# Side-chain changes in a minibinder against a DUF3455 protein

The target is a DUF3455 domain-containing protein from Alphaproteobacteria.

Target sequence: MKRMSLAGLLTVALVSAAASAEIPAAIAVSGETLVVRLHAEGAQVYECKADASGKLAWQFREPIATLIEGGKTVGRHYAGPHWALDDGSIVAAKAVGRASGATAQDIPLLKLEATSHAGKGRLTDVTTVLRLDTKGGNAEGACPAAGALLSAPYSADYAFYRKGN

The site consists mainly of strands and their connecting loops, where charged side chains lie among nonpolar ones. The binder is a helical minibinder of 82 residues.

Starting binder sequence: QNEEDEKLTPEELLEKIVIESDPKKAKEKVRIFVRKLKEKGLGDFDPKEFAAKILREISKDGDAPDVTDQDVLEGVEEGLAE

Backbone model:
């Protein structure tokens, strides 16, 4: 005889209340429809340069990442910033909002507004890009010589939105 | 644009600075930010060291703006001079 005690039901209910990741208010999207959410694996690339005080410090240079959907490479993310898919569509955007990453090692979450498009495909009507679920990508440690490069491994999801329907 | 920035708290303005990709707009936002800090009695810092801290925040955010350390330093120095 299987006993379904009140305590057992409460335990099952607590386990089933898994929280979904929320989009912080600073980068919230309203009135727009999700086109696609893609996983990115790659690096934030930094260059060692003298800062205003004359000290060598890592300064951000460019992203370099593969865009992945269902375990398959479907595109790239690169300087501009740009996202280009294998269907031929490209979007460029600029940051308009940010929120803290989960830890000090994780680059911020971003909201970006599209500034231009090229080609035709899934990104053609994109108006907003979110950078979500960021891991790594911050530069740390000594910066040994002007012109040195550092690839800081990172991953993130990029969610692409368009207006209306 | 300066009118909207003048209404922001220093904290809100810093968030706008770190994502600003236009060098002239970044410099102007930094100027306003530093003046607001000065008005709160928080302007006692070395300009070059403060500019370096701001630039590190921009670099940390990871989207390669055309903003240079010189642009930020000029904004800091102008804000202190007001």
């Amino acid at each position: 005889m299987k006993r379904m005690s009140l305590a057992g039901l409460l335990t099952v209910a607590l386990v089933s209340a898994a929280a979904s990741a929320e989009i912080p208010a600073a980068i919230a999207v309203s009135g727009e429809t999700l086109v696609v959410r893609l996983h990115a694996e790659g690096a934030q690339v930094y260059e060692c340069k003298a800062d205003a005080s004359g000290k060598l410090a890592w300064q951000f240079r460019e992203p370099i990442a593969t865009l992945i959907e269902g375990g398959k490479t479907v595109g790239r993310h690169y300087a501009g910033p740009h996202w280009a898919l294998d269907d031929g569509s490209i979007v460029a955007a600029k940051a308009v909002g940010r929120a803290s990453g989960a830890t000090a090692q994780d680059i911020p979450l971003l909201k970006l507004e599209a500034t231009s498009h090229a080609g035709k495909g899934r990104l053609t009507d994109v108006t907003t890009v979110l950078r979500l679920d960021t891991k790594g990508g911050n530069a740390e440690g000594a910066c040994p010589a002007a012109g040195a490069l550092l690839s800081a491994p990172y991953s993130a999801d990029y969610a692409f939105y368009r207006k209306g329907n | 644009q300066n009118e909207e920035d003048e209404k922001l708290t220093p904290e809100e303005l810093l968030e706008k600075i770190v994502i600003e990709s236009d060098p002239k707009k970044a410099k102007e936002k930094v100027r306003i930010f530093v003046r607001k800090l000065k008005e709160k009695g928080l302007g006692d810092f070395d300009p070059k060291e403060f500019a370096a801290k701001i630039l590190r925040e921009i670099s940390k955010d990871g989207d390669a703006p055309d903003v240079t350390d010189q642009d930020v330093l000029e904004g800091v120095e102008e804000g202190l001079a007001e």

At the start, helix 2 of the binder lies against the target strand running from A95 to R98. Helix 4 and the loop after it meet the target's D51 to S53, Q59, F60 and R131, while helix 5 also touches target D51 and A52.

All structures and binding effects described here are computed, not measured. Each step is compared with the parent sequence, meaning the best design up to that point.

## 1. K53->E + D61->Q

Adding K53->E + D61->Q to the binder should make binding tighter. Both positions are in helix 4. K53 has no lasting contact with the target, whereas E53 rests against target L6 and hydrogen bonds to its backbone. Q61 keeps the backbone hydrogen bond that D61 makes to target R131.

The binder also shifts, and its D63 gains a salt bridge with target R131 and a hydrogen bond to target H77, while its D69 stops packing against target A52. Neither change can be credited alone, and both enter the parent sequence.

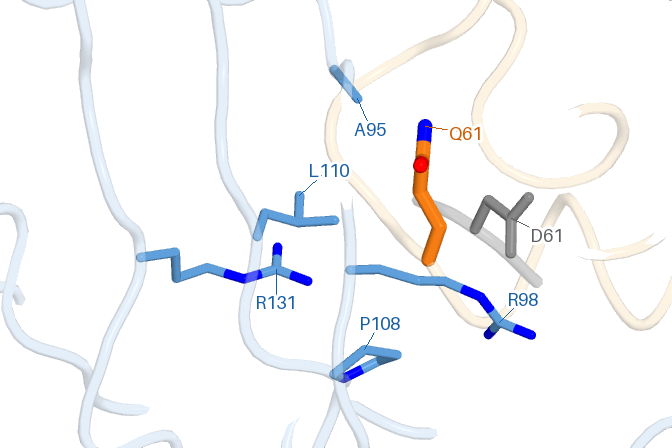
D61->Q near target A95, R98, P108, L110 and R131, with the old side chain in gray, the new one in orange and target residues in blue. These views use one predicted model apiece and draw its polar contacts as dashes; the discussion ignores those that don't recur across predictions.

## 2. G62->V

With G62->V, the binder's predicted hold on the target loosens. G62, in the loop after helix 4, grazes target Q44, F60 and R131, while valine brushes only F60. Contacts rearrange elsewhere, with binder K48 leaving target A52 and S53. Glycine can adopt backbone angles that are costly for valine, so the loop may need it to turn properly. G62 stays.

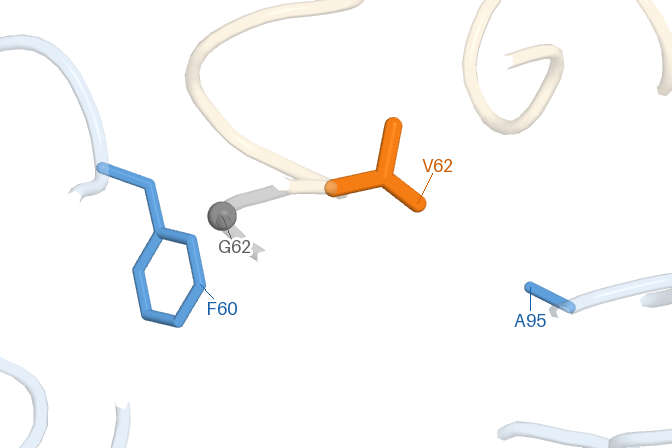
G62->V beside target F60 and A95, with the old binder laid onto the new pose.

## 3. I19->W

The computed outcome of I19->W is a large loss of binding. From helix 2, I19 lies along target A95, V96, G97 and R98. With tryptophan there, the binder has no reliable placement on the target. Isoleucine probably fits closely against this strand, leaving too little room for an indole ring. The parent sequence keeps I19.

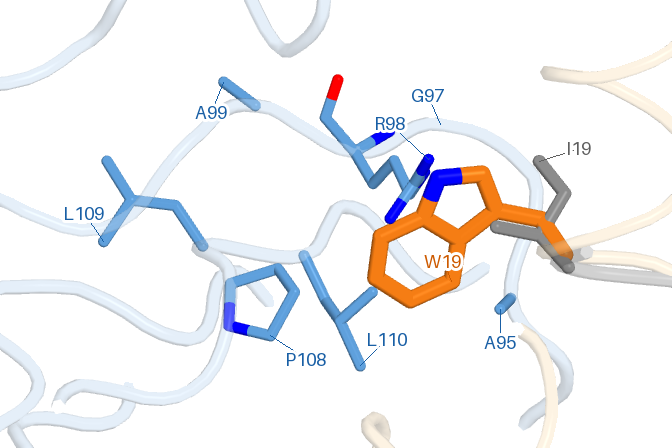
I19->W laid onto the earlier design's pose, among target residues including A95, G97, R98 and L110.

## 4. S59->N

For S59->N, the predicted verdict is neutral. S59, in helix 4, touches target F60 and hydrogen bonds to its backbone. Asparagine, also small and polar, does both and reaches target Q59 too. Losses elsewhere may offset that addition, as binder L55 leaves target Q59 and binder D63 loses its bond to target H77. The change is not kept.

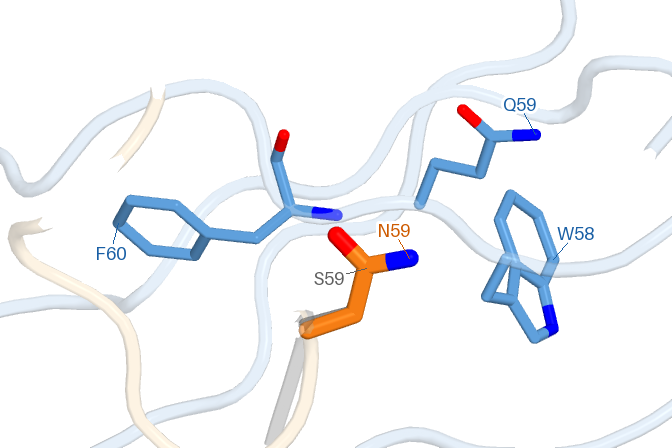
S59->N next to target W58, Q59 and F60.

## 5. S59->V

Putting S59->V into the binder should weaken binding. Valine touches target Q59 but gives up both the packing and the hydrogen bond with target F60. Since asparagine preserves that bond and is tolerated, the position seems to need a polar group that can pair with the target backbone. Serine remains.

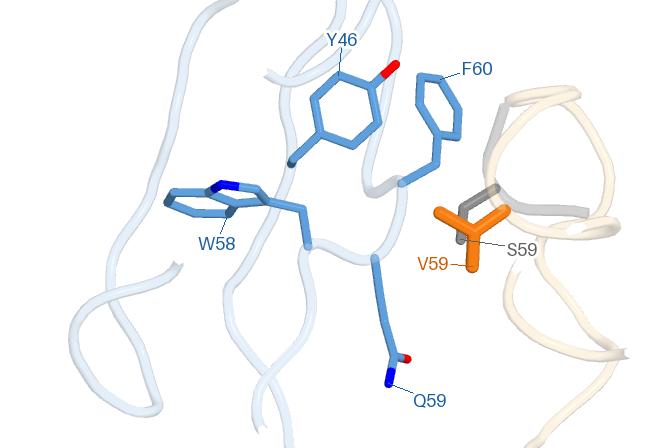
S59->V with target Y46, W58, Q59 and F60.

## 6. F50->W + I54->G

With F50->W + I54->G, the modelled grip on the target weakens. Both original helix 4 residues press against target L6. W50 still does, but G54 hardly reaches it. Glycine removes a nonpolar side chain and tends to destabilize helices, which makes it a plausible cause, though the effect of the tryptophan cannot be separated out. Both changes are dropped.

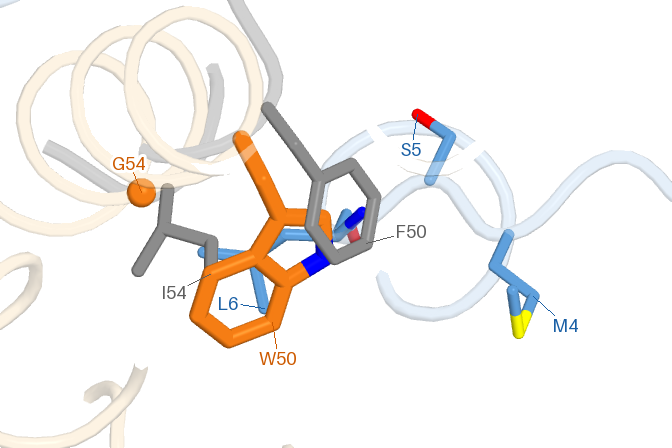
F50->W + I54->G beside target M4, S5 and L6.

## 7. V18->Y

The expected outcome of V18->Y is no real change in binding. At this helix 2 position, tyrosine leans on target R98 just as valine does. Contacts appear elsewhere, including binder L42 with target L9, but the larger ring finds no new partner of its own, which may be why it adds nothing. The parent sequence is unchanged.

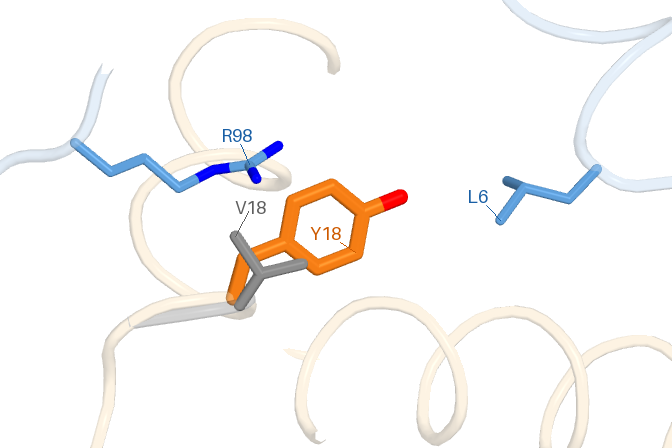
V18->Y with target L6 and R98.

## 8. L37->I + K48->L

For L37->I + K48->L, the verdict is a large predicted loss. In the parent sequence, L37 in helix 3 touches target M4, and K48 in helix 4 lies against target A52 and S53. The variant cannot be placed with confidence, so its contacts offer no explanation. One change moves a branch closer to a helix backbone and the other removes a flexible, charged side chain. Either could be responsible, and neither is kept.

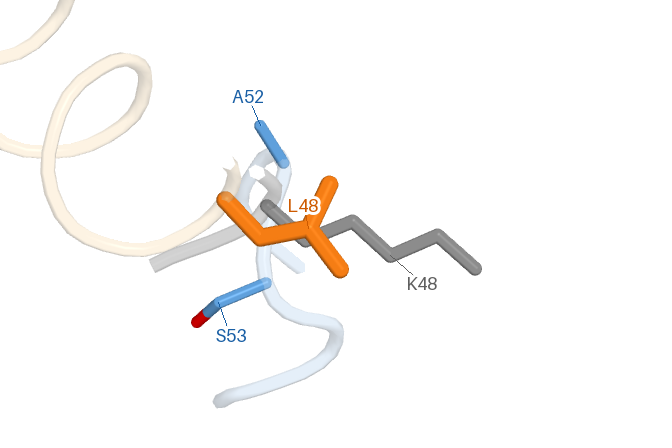
K48->L near target A52 and S53.

## 9. D69->I

Adding D69->I should make binding much weaker. D69, in helix 5, hydrogen bonds to the backbone of target A52, and the isoleucine variant has no dependable bound position. A bulky, branched, nonpolar side chain may fit poorly against this target loop, although this step alone cannot distinguish a poor fit from the missing bond. D69 stays.

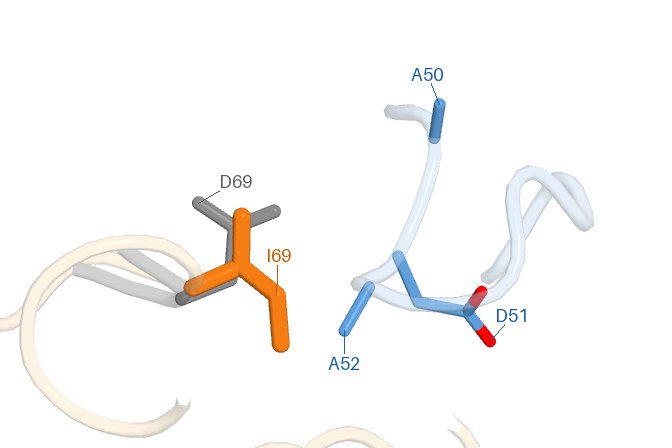
D69->I beside target A50, D51 and A52.

## 10. K48->W

With K48->W, the predicted hold loosens sharply. Lysine lies against target A52 and S53, whereas tryptophan leaves the binder's placement uncertain. Leucine here also accompanies a large loss in step 8, so this loop may prefer a flexible side chain with a polar tip to a hydrophobic one. The parent sequence retains K48.

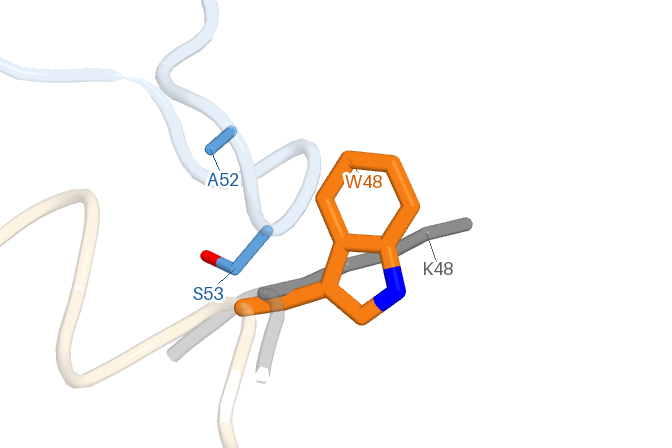
K48->W near target A52 and S53.

## 11. V18->L

The computed outcome of V18->L is a large gain in binding. Leucine keeps the contact with target R98 and also reaches target L10, which neither valine nor tyrosine does. Around it, binder E15 now packs against target R98 and binder Q61 hydrogen bonds to the same arginine. Leucine appears to have the length and shape to fill the space between the target's helix and strand, something bulk alone does not achieve. L18 joins the parent sequence.

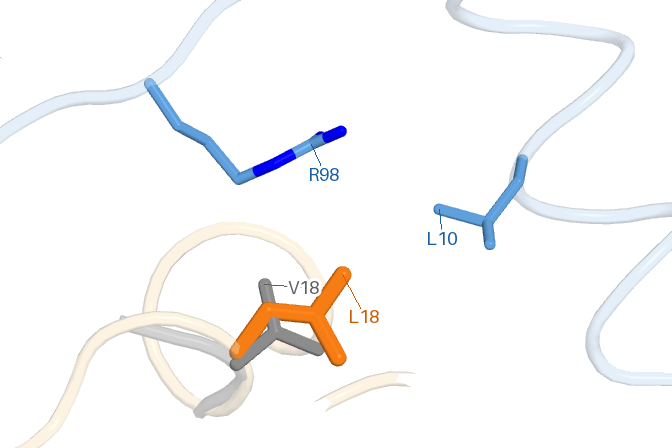
V18->L with target L10 and R98.

## 12. K60->T

For K60->T, the computed verdict is a loss. Lysine and threonine alike only skim target I107, P108 and N138, so the contacts do not explain the result. Threonine's lower helix propensity may matter in helix 4, as may the removal of a positive charge near target E140. K60 stays.

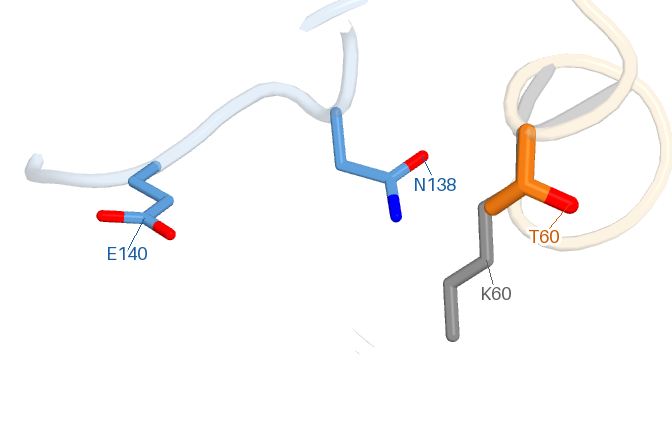
K60->T near target N138 and E140.

## 13. Q61->L

Introducing Q61->L should make binding weaker. Leucine retains the backbone hydrogen bond to target R131 and the packing against target R98, and it adds contact with target L110. It cannot, however, replace glutamine's hydrogen bond to R98, and binder E15 stops packing against that arginine too. The polar amide seems to be worth more here than extra nonpolar contact, and Q61 is retained.

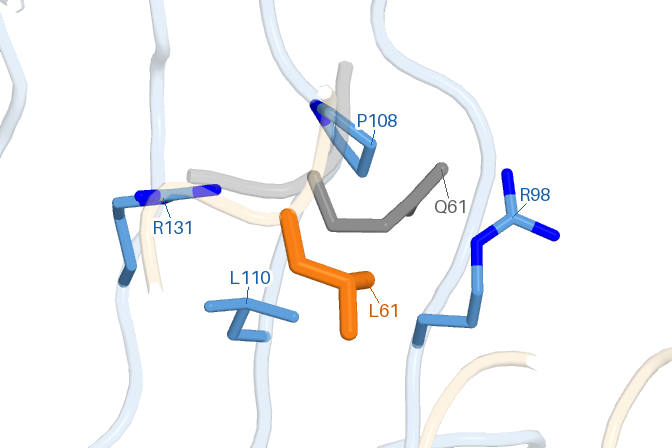
Q61->L among target R98, P108, L110 and R131.

## 14. D63->V

With D63->V, the modelled hold on the target tightens. D63, in the loop after helix 4, touches target P81, hydrogen bonds to target H77 and Y158, and forms a salt bridge with target R131. Valine gives up the polar interactions and nestles among target P81, A95 and L110. Binder P65 also settles onto target F60 and R61.

A likely reason is that burying a carboxylate in this partly nonpolar pocket costs more than its bonds return, while valine is easily taken out of water. V63 enters the parent sequence.

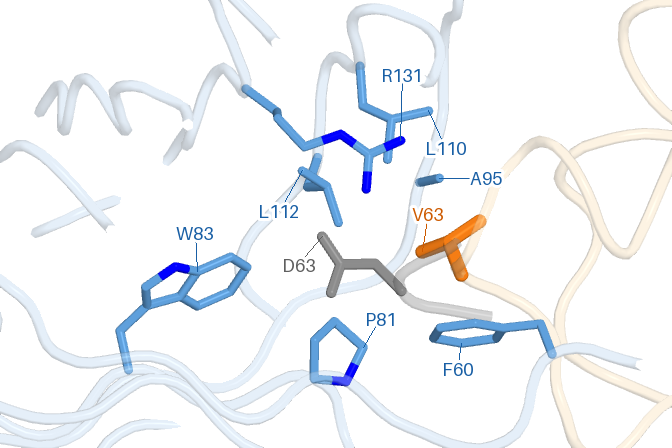
D63->V among target residues including P81, A95, L110 and R131.

## 15. D69->S

The predicted outcome of D69->S is essentially unchanged binding. Serine still sits against target D51 and A52, but lacks aspartate's hydrogen bonds to target Q59 and the A52 backbone. Those bonds appear to bring little net benefit, which points to size or shape as isoleucine's problem in step 9. The parent sequence keeps D69.

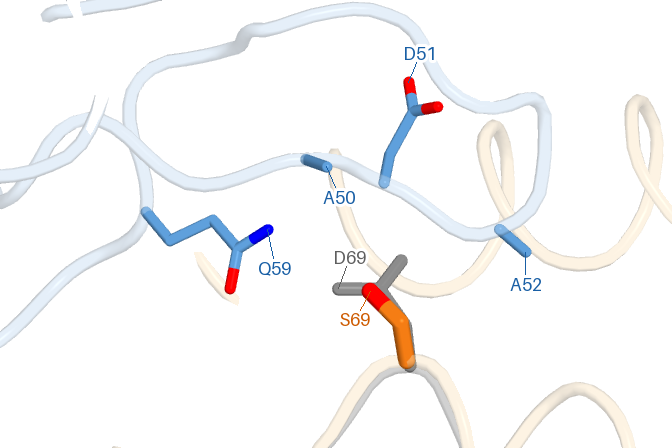
D69->S with target A50, D51, A52 and Q59.

## 16. E53->S + D69->A

For E53->S + D69->A, the modelled verdict is neutral. S53 touches target L6 as E53 does. A69 stays against target D51 and A52 without aspartate's hydrogen bonds, much like serine. Unless the changes cancel each other, neither position seems to need its negative charge. The pair is not carried forward.

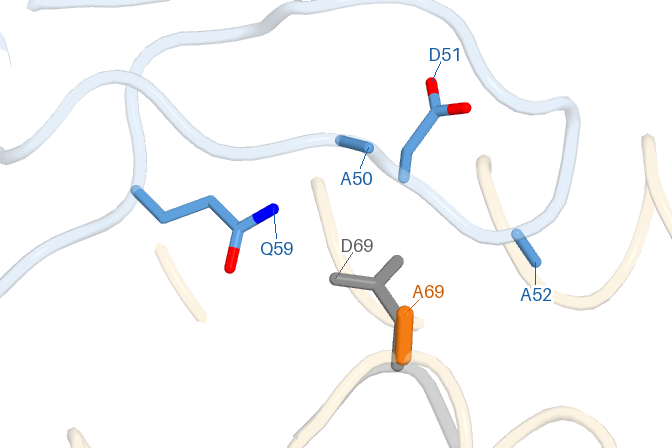
D69->A with target A50, D51, A52 and Q59.

## The resulting design

The best design is the one from step 14, carrying V18->L + K53->E + D61->Q + D63->V. It is predicted to bind far better than the starting sequence, and its interface is modelled with confidence.

Final binder sequence: QNEEDEKLTPEELLEKILIESDPKKAKEKVRIFVRKLKEKGLGDFDPKEFAAEILREISKQGVAPDVTDQDVLEGVEEGLAE

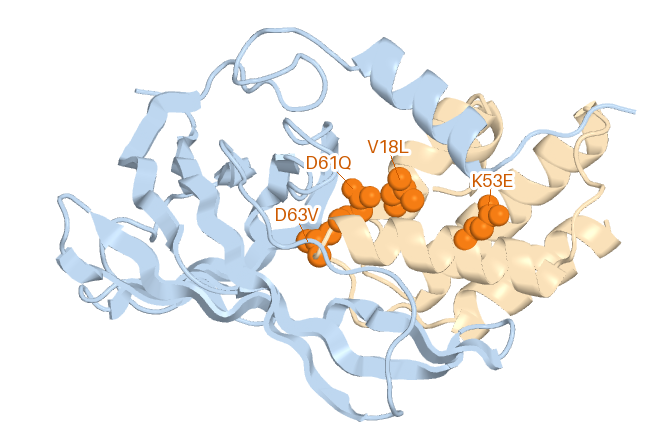
The whole final complex, with the target in pale blue, the binder in pale orange and side chains that differ from the start as orange spheres.

## What this target wants from a binder

Around target R98, the predictions favor medium-sized aliphatic side chains supported by polar partners. Binder L18 spans target L10 and R98, binder I19 lies along the strand, and binder E15 and Q61 give the arginine a salt bridge and a hydrogen bond. The pocket formed by target P81, A95 and L110 favors valine over aspartate at binder position 63.

Elsewhere on the binder, the predictions favor a small hydrogen-bonding residue at 59, glycine at 62, and lysine at 48 and 60, the latter forming a salt bridge with target E140 in the final model. Binder F50 and I54 provide nonpolar cover for target L6, although they are tested only together. Binder position 69 accepts aspartate, serine or alanine.

The predictions argue against tryptophan at binder positions 19 and 48, isoleucine at 69, valine at 62, threonine at 60, and nonpolar replacements that remove the side-chain hydrogen bonds at 59 and 61.